# Nanobody substitutions at the helices and strands of ORF066

The target, ORF066: MTPEQTNALTLIYYYLRQEAADDYETYEHATIKKDGNVEMIEISREQHLEEAMKWAVQEIEKQFKLVPEPNKPTIERN

The starting nanobody (VHH): QVQLQESGGGLVQAGGSLRLSCAASGRSISLYDMGWFRQAPGKEREFVATVIAISGSTVYADFVKGRFTLSRDNAKNMVYLQMNSLKPEDTAVYYCGAARFVNTASGKHYFVYWGQGTQVTVSS

Predicted starting complex, target first:
């Protein structure tokens, strides 16, 4: 592993560990739009954790240059 | 769990400088993308600058044009915004935020913790 990959894994681990230990019910999120303006929304902990998991997967894929499993169907439920 | 408190705002003449500070408690700032935002009266809050936790890279809004420098001190759990060559247009409440950037099809970024803000007023 490169030093960059090791640092990324360490940050992802600590972030996810802290998010799992949180007990907040809701979170305020800000989205930066293309014009630079910020949209404020309140989301549930469930939605917040879903976004955190998506972020972690995307970051791991980027840092380790992974690809999704080949030939796996893109179906949310069977 | 993360609490953020801004300081260093005030009244300054055009062309002057201010250094904003953001004190964090509860968690290490090294775990978050840290950013600065601002909101002038009657306007939407807008992005100023952020530092990406994983890469350490800094991103600035176009209007900054090298006048502002974001820095962090992980040991003190502090984030700073050095503002130089200030203009009346920079007058706003400045907010510190902590986030992760989420890479979606829309390119959305999510800031989840905010400070109370500090007023910067630049007189002409």
């Amino acid at each position: 592993m490169t030093p960059e990959q090791t640092n990324a894994l360490t940050l992802i681990y600590y972030y996810l560990r802290q998010e799992a230990a949180d007990d907040y019910e809701t979170y305020e999120h800000a989205t930066i739009k293309k014009d630079g303006n910020v949209e404020m929304i309140e989301i549930s902990r469930e939605q917040h954790l879903e976004e955190a998991m998506k972020w972690a997967v995307q970051e791991i894929e980027k840092q380790f240059k992974l690809v999704p499993e080949p030939n796996k169907p893109t179906i949310e439920r069977n | 769990q993360v609490q953020l408190q801004e300081s260093g705002g005030g009244l300054v003449q055009a062309g002057g400088s201010l250094r904003l500070s953001c004190a964090a408690s509860g968690r290490s700032i090294s775990l978050y993308d840290m950013g600065w935002f601002r909101q002038a009266p009657g306007k939407e809050r807008e992005f100023v600058a952020t530092v990406i936790a994983i890469s350490g890279s800094t991103v600035y809004a176009d209007f900054v044009k090298g006048r502002f420098t974001l820095s962090r001190d992980n040991a003190k759990n502090m984030v700073y915004l050095q503002m130089n060559s200030l203009k009346p247009e920079d007058t706003a409440v400045y907010y510190c935020g902590a986030a992760r950037f989420v890479n979606t099809a829309s390119g959305k970024h999510y800031f989840v913790y905010w400070g109370q803000g500090t007023q910067v007023t630049v007189s002409s």

The site combined a helical face, including target Y15, E19, H48, E51 and W55, with strands spanning Y27 to M40. The nanobody's CDR1 and CDR2 lay against the helices, its framework met the strands, and CDR3 reached both. Numbering is sequential along each chain, without an antibody scheme.

All structures and binding effects here are model predictions, and experiments might show something different. Each mutant was built on and compared with the reference, the best design up to that point. Substitutions always refer to the binder.

## The helical face and the strand edge

The first mutant, R27N with R100I, came out behind in the prediction. Binder R27 in CDR1 had rested on target Q18, while R100 in CDR3 had grazed target Y15 and W55. The mutant could not be placed reliably, so any cost of removing these long, charged side chains could not be traced to a contact.

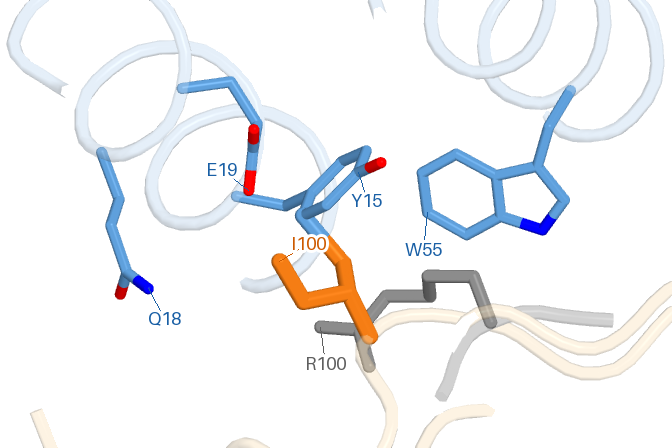
R100I near target Y15, Q18, E19 and W55, with the old side chain gray, the new one orange and target residues blue, as in the other close-ups. These views use one predicted model apiece and draw its polar contacts as dashes; the description keeps to bonds found in a majority of the models.

With S55D and H109Y, predicted affinity increased, and this mutant became the reference. CDR2 position 55 had no stable target contact either way. In CDR3, tyrosine lay on target I32 as histidine had, perhaps covering that hydrophobic side chain better. Binder V102 gained a backbone hydrogen bond to target W55, while binder K108 left target T31. Neither substitution was tested alone.

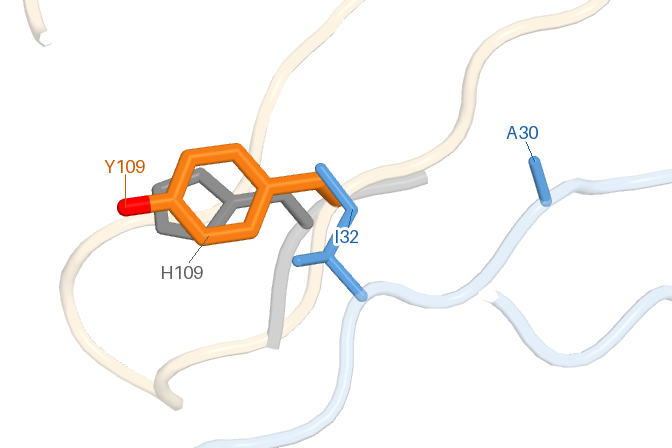
H109Y beside target A30 and I32.

Combining R100F and Y110K in CDR3 had a negative predicted effect. In the reference, binder R100 formed salt bridges with target E19 and D22; phenylalanine packed against target Y15, E19 and H48 but could not pair with the acids. Lysine at 110 traded packing on target H29 for a salt bridge to E51. That bridge apparently did not repay the losses, which included the one between binder E44 and target K33.

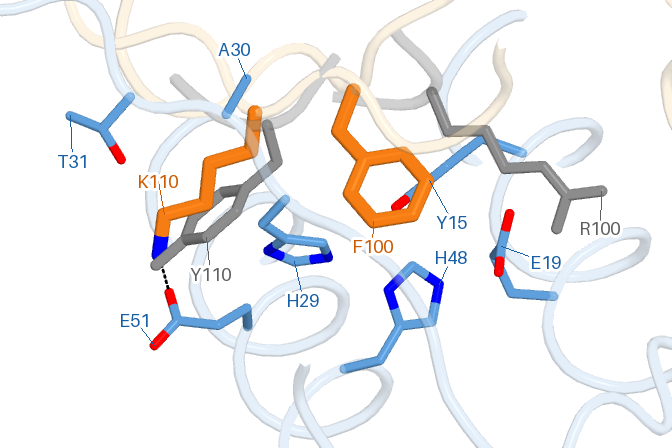
R100F and Y110K among target Y15, E19, H29, A30, T31, H48 and E51.

## Around target Y15 and W55

Predicted affinity decreased with Y32S in CDR1 and V102I in CDR3. Serine, like tyrosine, only brushed target Y15, and isoleucine kept the backbone hydrogen bond to target W55. Binder F101 lost its packing on target H48, while binder Y110 gained a hydrogen bond to target E51. These small shifts offered no clear explanation.

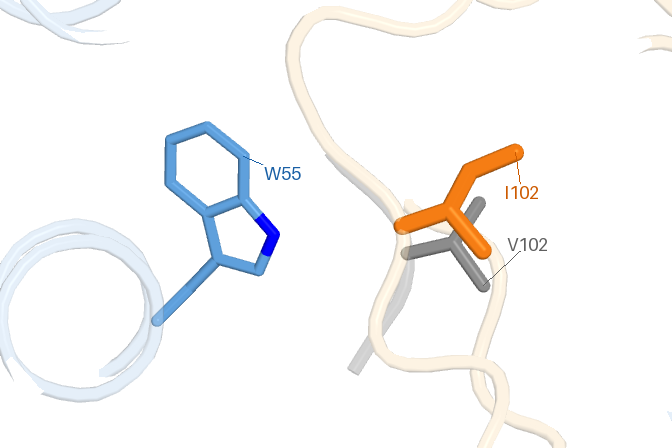
V102I next to target W55.

The D33W and A53L mutant fell behind in the prediction. Binder D33 in CDR1 and A53 in CDR2 had both been at the fringe of target Y15, with A53 also near target L11. No dependable pose emerged, and the larger side chains may have lacked room.

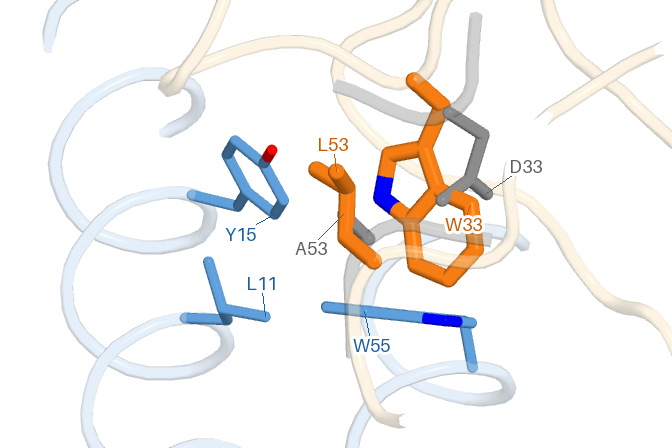
A53L and D33W near target L11, Y15 and W55.

For N103V with Y109N, both in CDR3, the predicted effect was negative. Position 103 exchanged a glancing contact with target Q58 for equally light ones with E51 and W55. Asparagine at 109 still lay on target I32, but a small polar amide probably covered it less well than a ring. New contacts elsewhere, including a hydrogen bond from binder Y32 to target Q18, did not compensate.

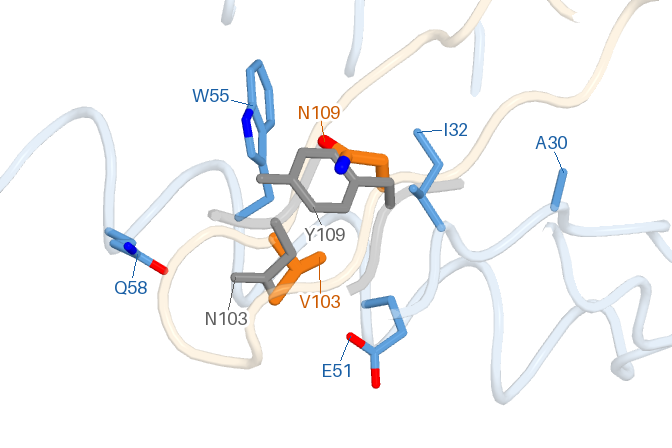
Y109N and N103V with target A30, I32, E51, W55 and Q58.

## CDR3 beside target E19 and H48

D33S together with F111P came out ahead in the prediction and was carried forward. Serine gave up the aspartate's faint contact with target Y15. In CDR3, phenylalanine had only skimmed target E28 and A30, whereas proline packed against target Y27 and H48. Its neighbour V112 gained a backbone-to-backbone hydrogen bond with target E28, and binder F101 shifted its packing from target E51 to E19. Proline's constrained ring may have set the loop against the strand, although D33S could also have contributed.

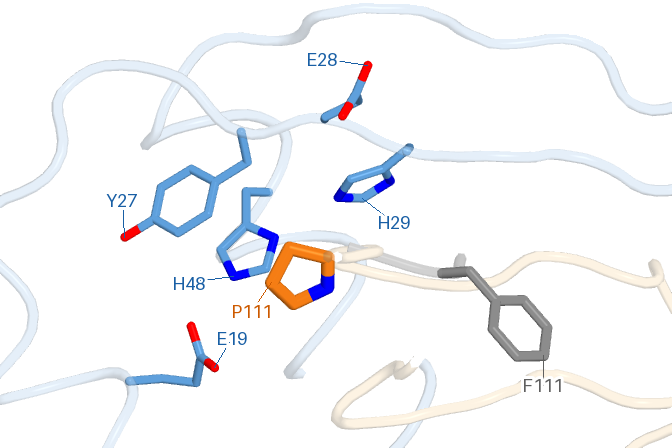
F111P with target E19, Y27, E28, H29 and H48, the old binder superposed on the new pose.

R100Y paired with P111L decreased predicted affinity. Tyrosine packed on target Y15 and E19 and made a backbone hydrogen bond with Y15, but the arginine's salt bridges to target E19 and D22 were gone. Leucine lay on target A30 instead of Y27 and H48, and binder V112 lost its backbone pairing with target E28. Either loss could have accounted for the result.

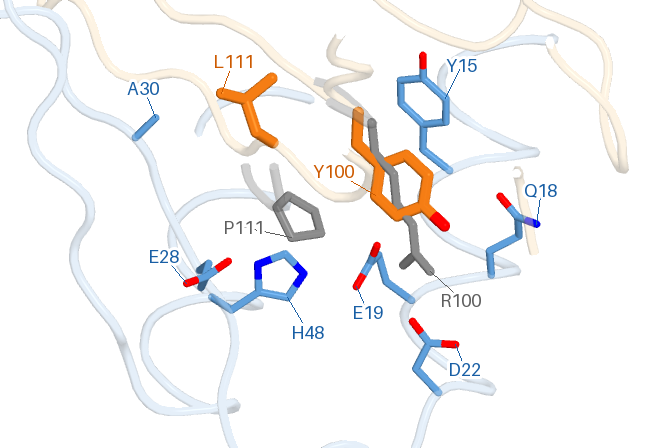
R100Y and P111L among target Y15, Q18, E19, D22, E28, A30 and H48.

The predicted effect of R27K with F101Y was positive, making this mutant the new reference. Lysine hydrogen-bonded to target Q18, which arginine had by then only grazed. Tyrosine at 101 in CDR3 kept the packing on target Y15, E19, A52 and W55, gave up H48, and added a hydrogen bond to E19. A ring with a hydroxyl plausibly suited this hydrophobic patch with an acidic rim. Binder L31 also packed on target Y14.

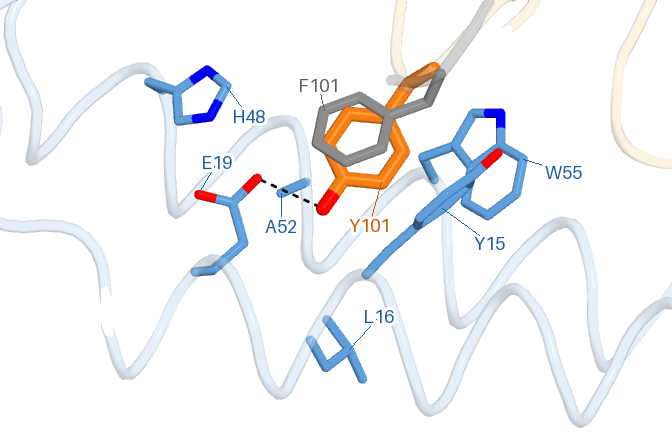
F101Y among target Y15, L16, E19, H48, A52 and W55.

## Target I32 and the neighbouring helices

Y32H and Y109R put the mutant far behind in the prediction. Binder Y32 had been marginal to target Y15, whereas Y109 had covered target I32 and paired its backbone with target A30. A charged group would suit that surface poorly, but without a reliable pose this remained an inference.

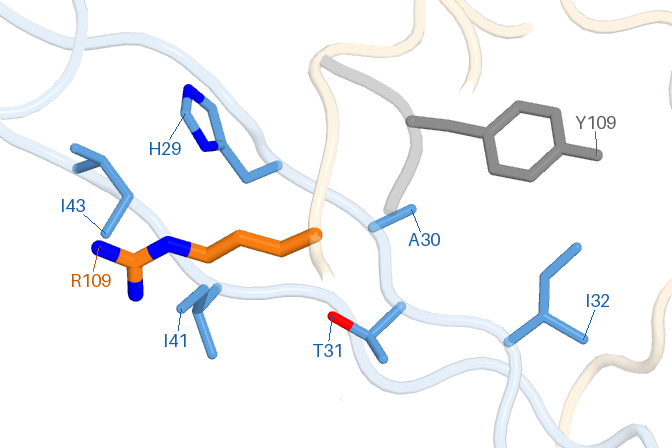
Y109R near target H29, A30, T31, I32, I41 and I43, the mutant superposed on the earlier design's pose.

Predicted affinity decreased sharply with A53F and V102I. Phenylalanine packed on target L11, but adjacent binder I54 lost its hold on target A8 and L11, suggesting that the ring displaced it. Isoleucine at 102 this time lacked the backbone hydrogen bond to target W55, and binder K27 lost its bond to target Q18.

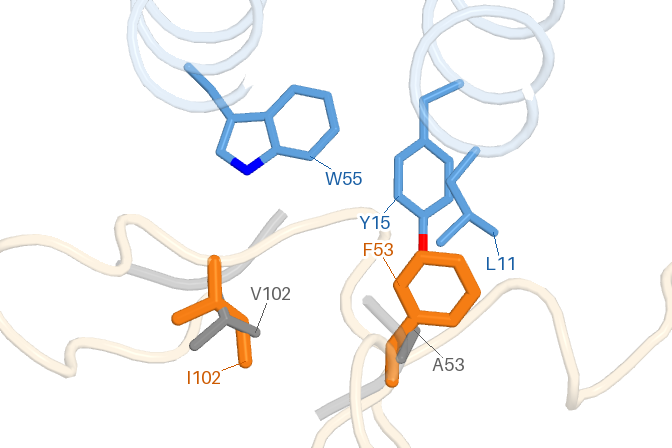
A53F and V102I with target L11, Y15 and W55.

The CDR3 pair S106D and K108N had a strongly negative predicted effect. Serine had lightly touched target T31 and I32, and aspartate found no lasting partner. Binder K108 had formed a salt bridge with target E51, whereas asparagine merely brushed target T31. Removing a positive charge while adding a negative one probably suited this acid-rich site badly.

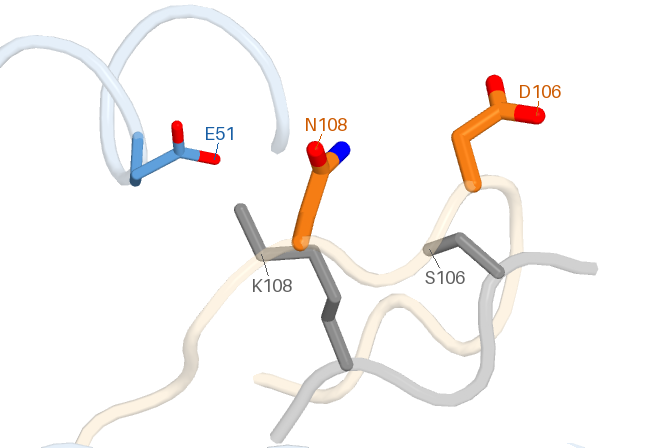
K108N and S106D with target E51, the old binder superposed on the new pose.

L31A with Y109D also came out far behind in the prediction. Binder L31 in CDR1 had packed on target Y14 and made a backbone hydrogen bond with Y15, while Y109 had covered target I32. No trustworthy pose was found, possibly because hydrophobic packing was stripped from the helical face and the strand at once.

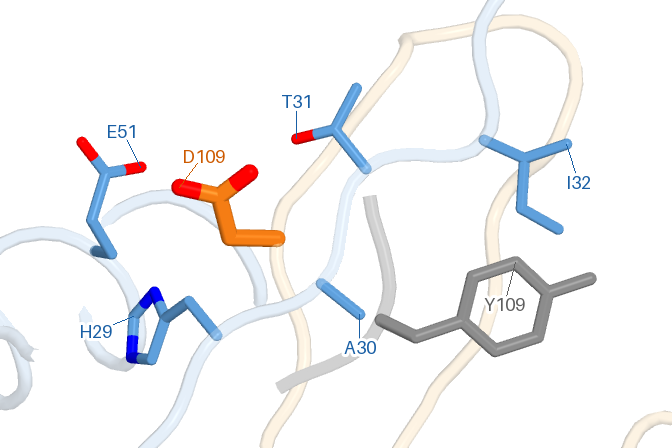
Y109D near target H29, A30, T31, I32 and E51, the mutant superposed on the earlier design's pose.

## The CDR3 segment along the target strand

With Y110D and Y113V, the predicted effect was large and negative. Binder Y110 had packed on target H29 and E51 and hydrogen-bonded to the E51 backbone. Aspartate lost these contacts and sat near target E19, where repulsion was likely. Valine at 113 dropped a faint contact with target Y24, and binder Q1, K27 and L31 lost contacts too.

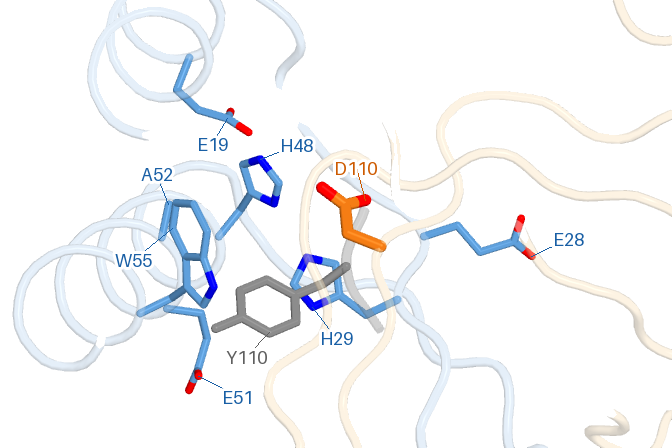
Y110D among target E19, E28, H29, H48, E51, A52 and W55.

Predicted affinity decreased steeply for N103I with Y109R. Binder N103 had only grazed target Q58, and the mutant could not be positioned with confidence. Arginine at 109 had now accompanied this result twice, with different partners, making the loss of the ring over target I32 the likelier cause.

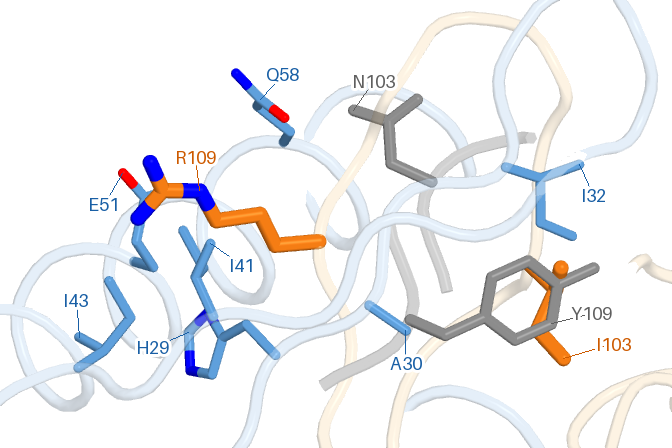
Y109R and N103I near target H29, A30, I32, I41, I43, E51 and Q58, the mutant superposed on the earlier design's pose.

Y32M and P111Y together landed far behind in the prediction. Methionine remained peripheral to target Y15. Tyrosine at 111 gave up the proline's packing on target Y27 and H48 and only skimmed E28 and A30, much as phenylalanine had, suggesting that large rings fitted poorly there. Binder F37 also lost target I32 and binder R100 lost target Y15, despite a new hydrogen bond from binder N103 to target Q58.

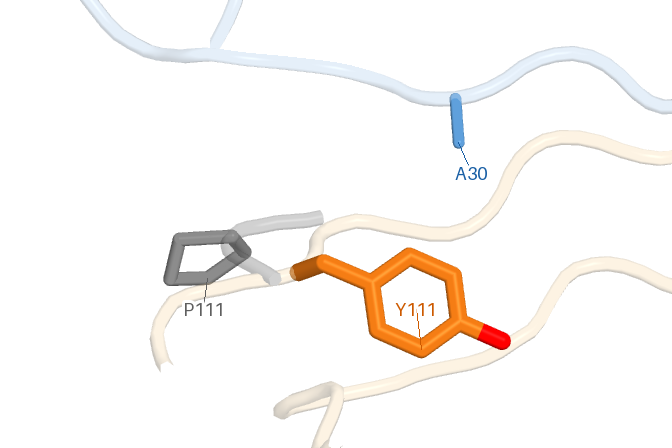
P111Y beside target A30, the old binder superposed on the new pose.

Y101F with Y109W produced a large decrease in predicted affinity. Phenylalanine kept the packing and regained target H48, but lost the hydrogen bond to target E19. Tryptophan retained the backbone pairing with target A30 and packed on both A30 and I32. The missing hydroxyl at 101 may have mattered, but the contacts hardly explained so large a drop.

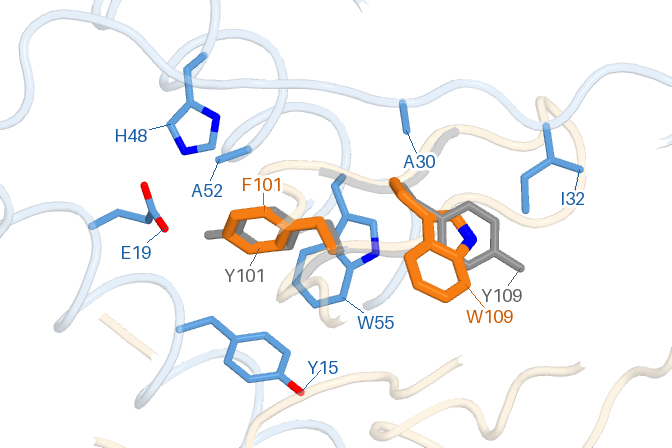
Y101F and Y109W with target Y15, E19, A30, I32, H48, A52 and W55.

For Y32I with Y110N, the predicted effect was strongly negative. Isoleucine still only brushed target Y15. Asparagine kept target H29 and packed on H48, hydrogen-bonding to its side chain and backbone, but let go of target E51. Binder K27 also lost its bond to target Q18. The new polar contacts apparently could not replace a ring spanning strand and helix.

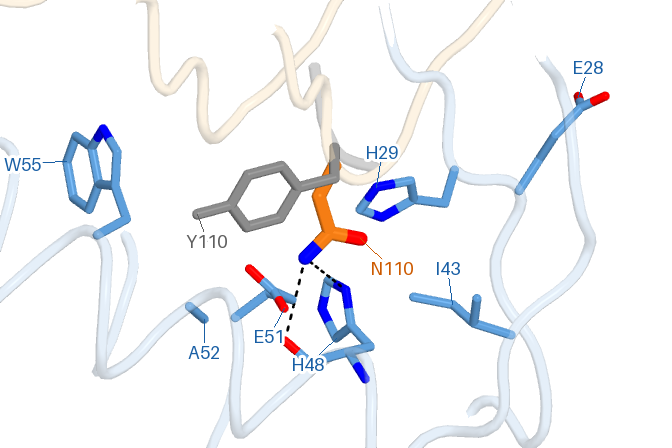
Y110N among target E28, H29, I43, H48, E51, A52 and W55.

## The assembled interface

The best design carried R27K, D33S, S55D, F101Y, H109Y and F111P. It came out far ahead of the starting nanobody in the prediction, with a confidently modelled interface.

Its sequence: QVQLQESGGGLVQAGGSLRLSCAASGKSISLYSMGWFRQAPGKEREFVATVIAIDGSTVYADFVKGRFTLSRDNAKNMVYLQMNSLKPEDTAVYYCGAARYVNTASGKYYPVYWGQGTQVTVSS

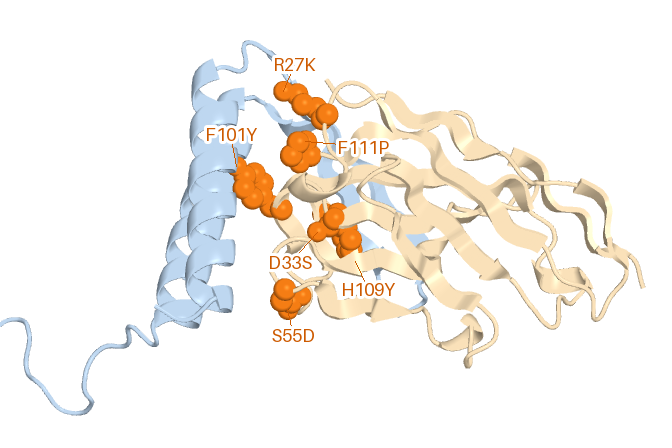
The whole final complex, with the target pale blue, the binder pale orange and side chains differing from the start as orange spheres.

## What this target wants from a binder

Because substitutions came in pairs, individual preferences are inferences. On the helical face, the predictions favored positive charge at binder 100 for target E19 and D22 and at 108 for target E51, tyrosine at 101 against target Y15, E19 and W55, and a hydrogen-bond donor such as lysine at 27 for target Q18. Binder L31 and I54 supplied aliphatic packing on target Y14 and around L11.

Along the strands, they favored tyrosine at binder 109 over target I32, tyrosine at 110 between target H29 and E51, and proline at 111 against target Y27 and H48. Backbone bonds from binder G107, Y109 and V112 held this segment, while the unchanged framework residues F37, E44, R45, F47 and W114 completed the interface.

The predictions argued against charged residues at binder 109 or 110, uncharged replacements at 100 or 108, and bulk at 53 or 111. Every mutant replacing binder Y32, V102 or N103 also fell behind, though the contacts said little about why.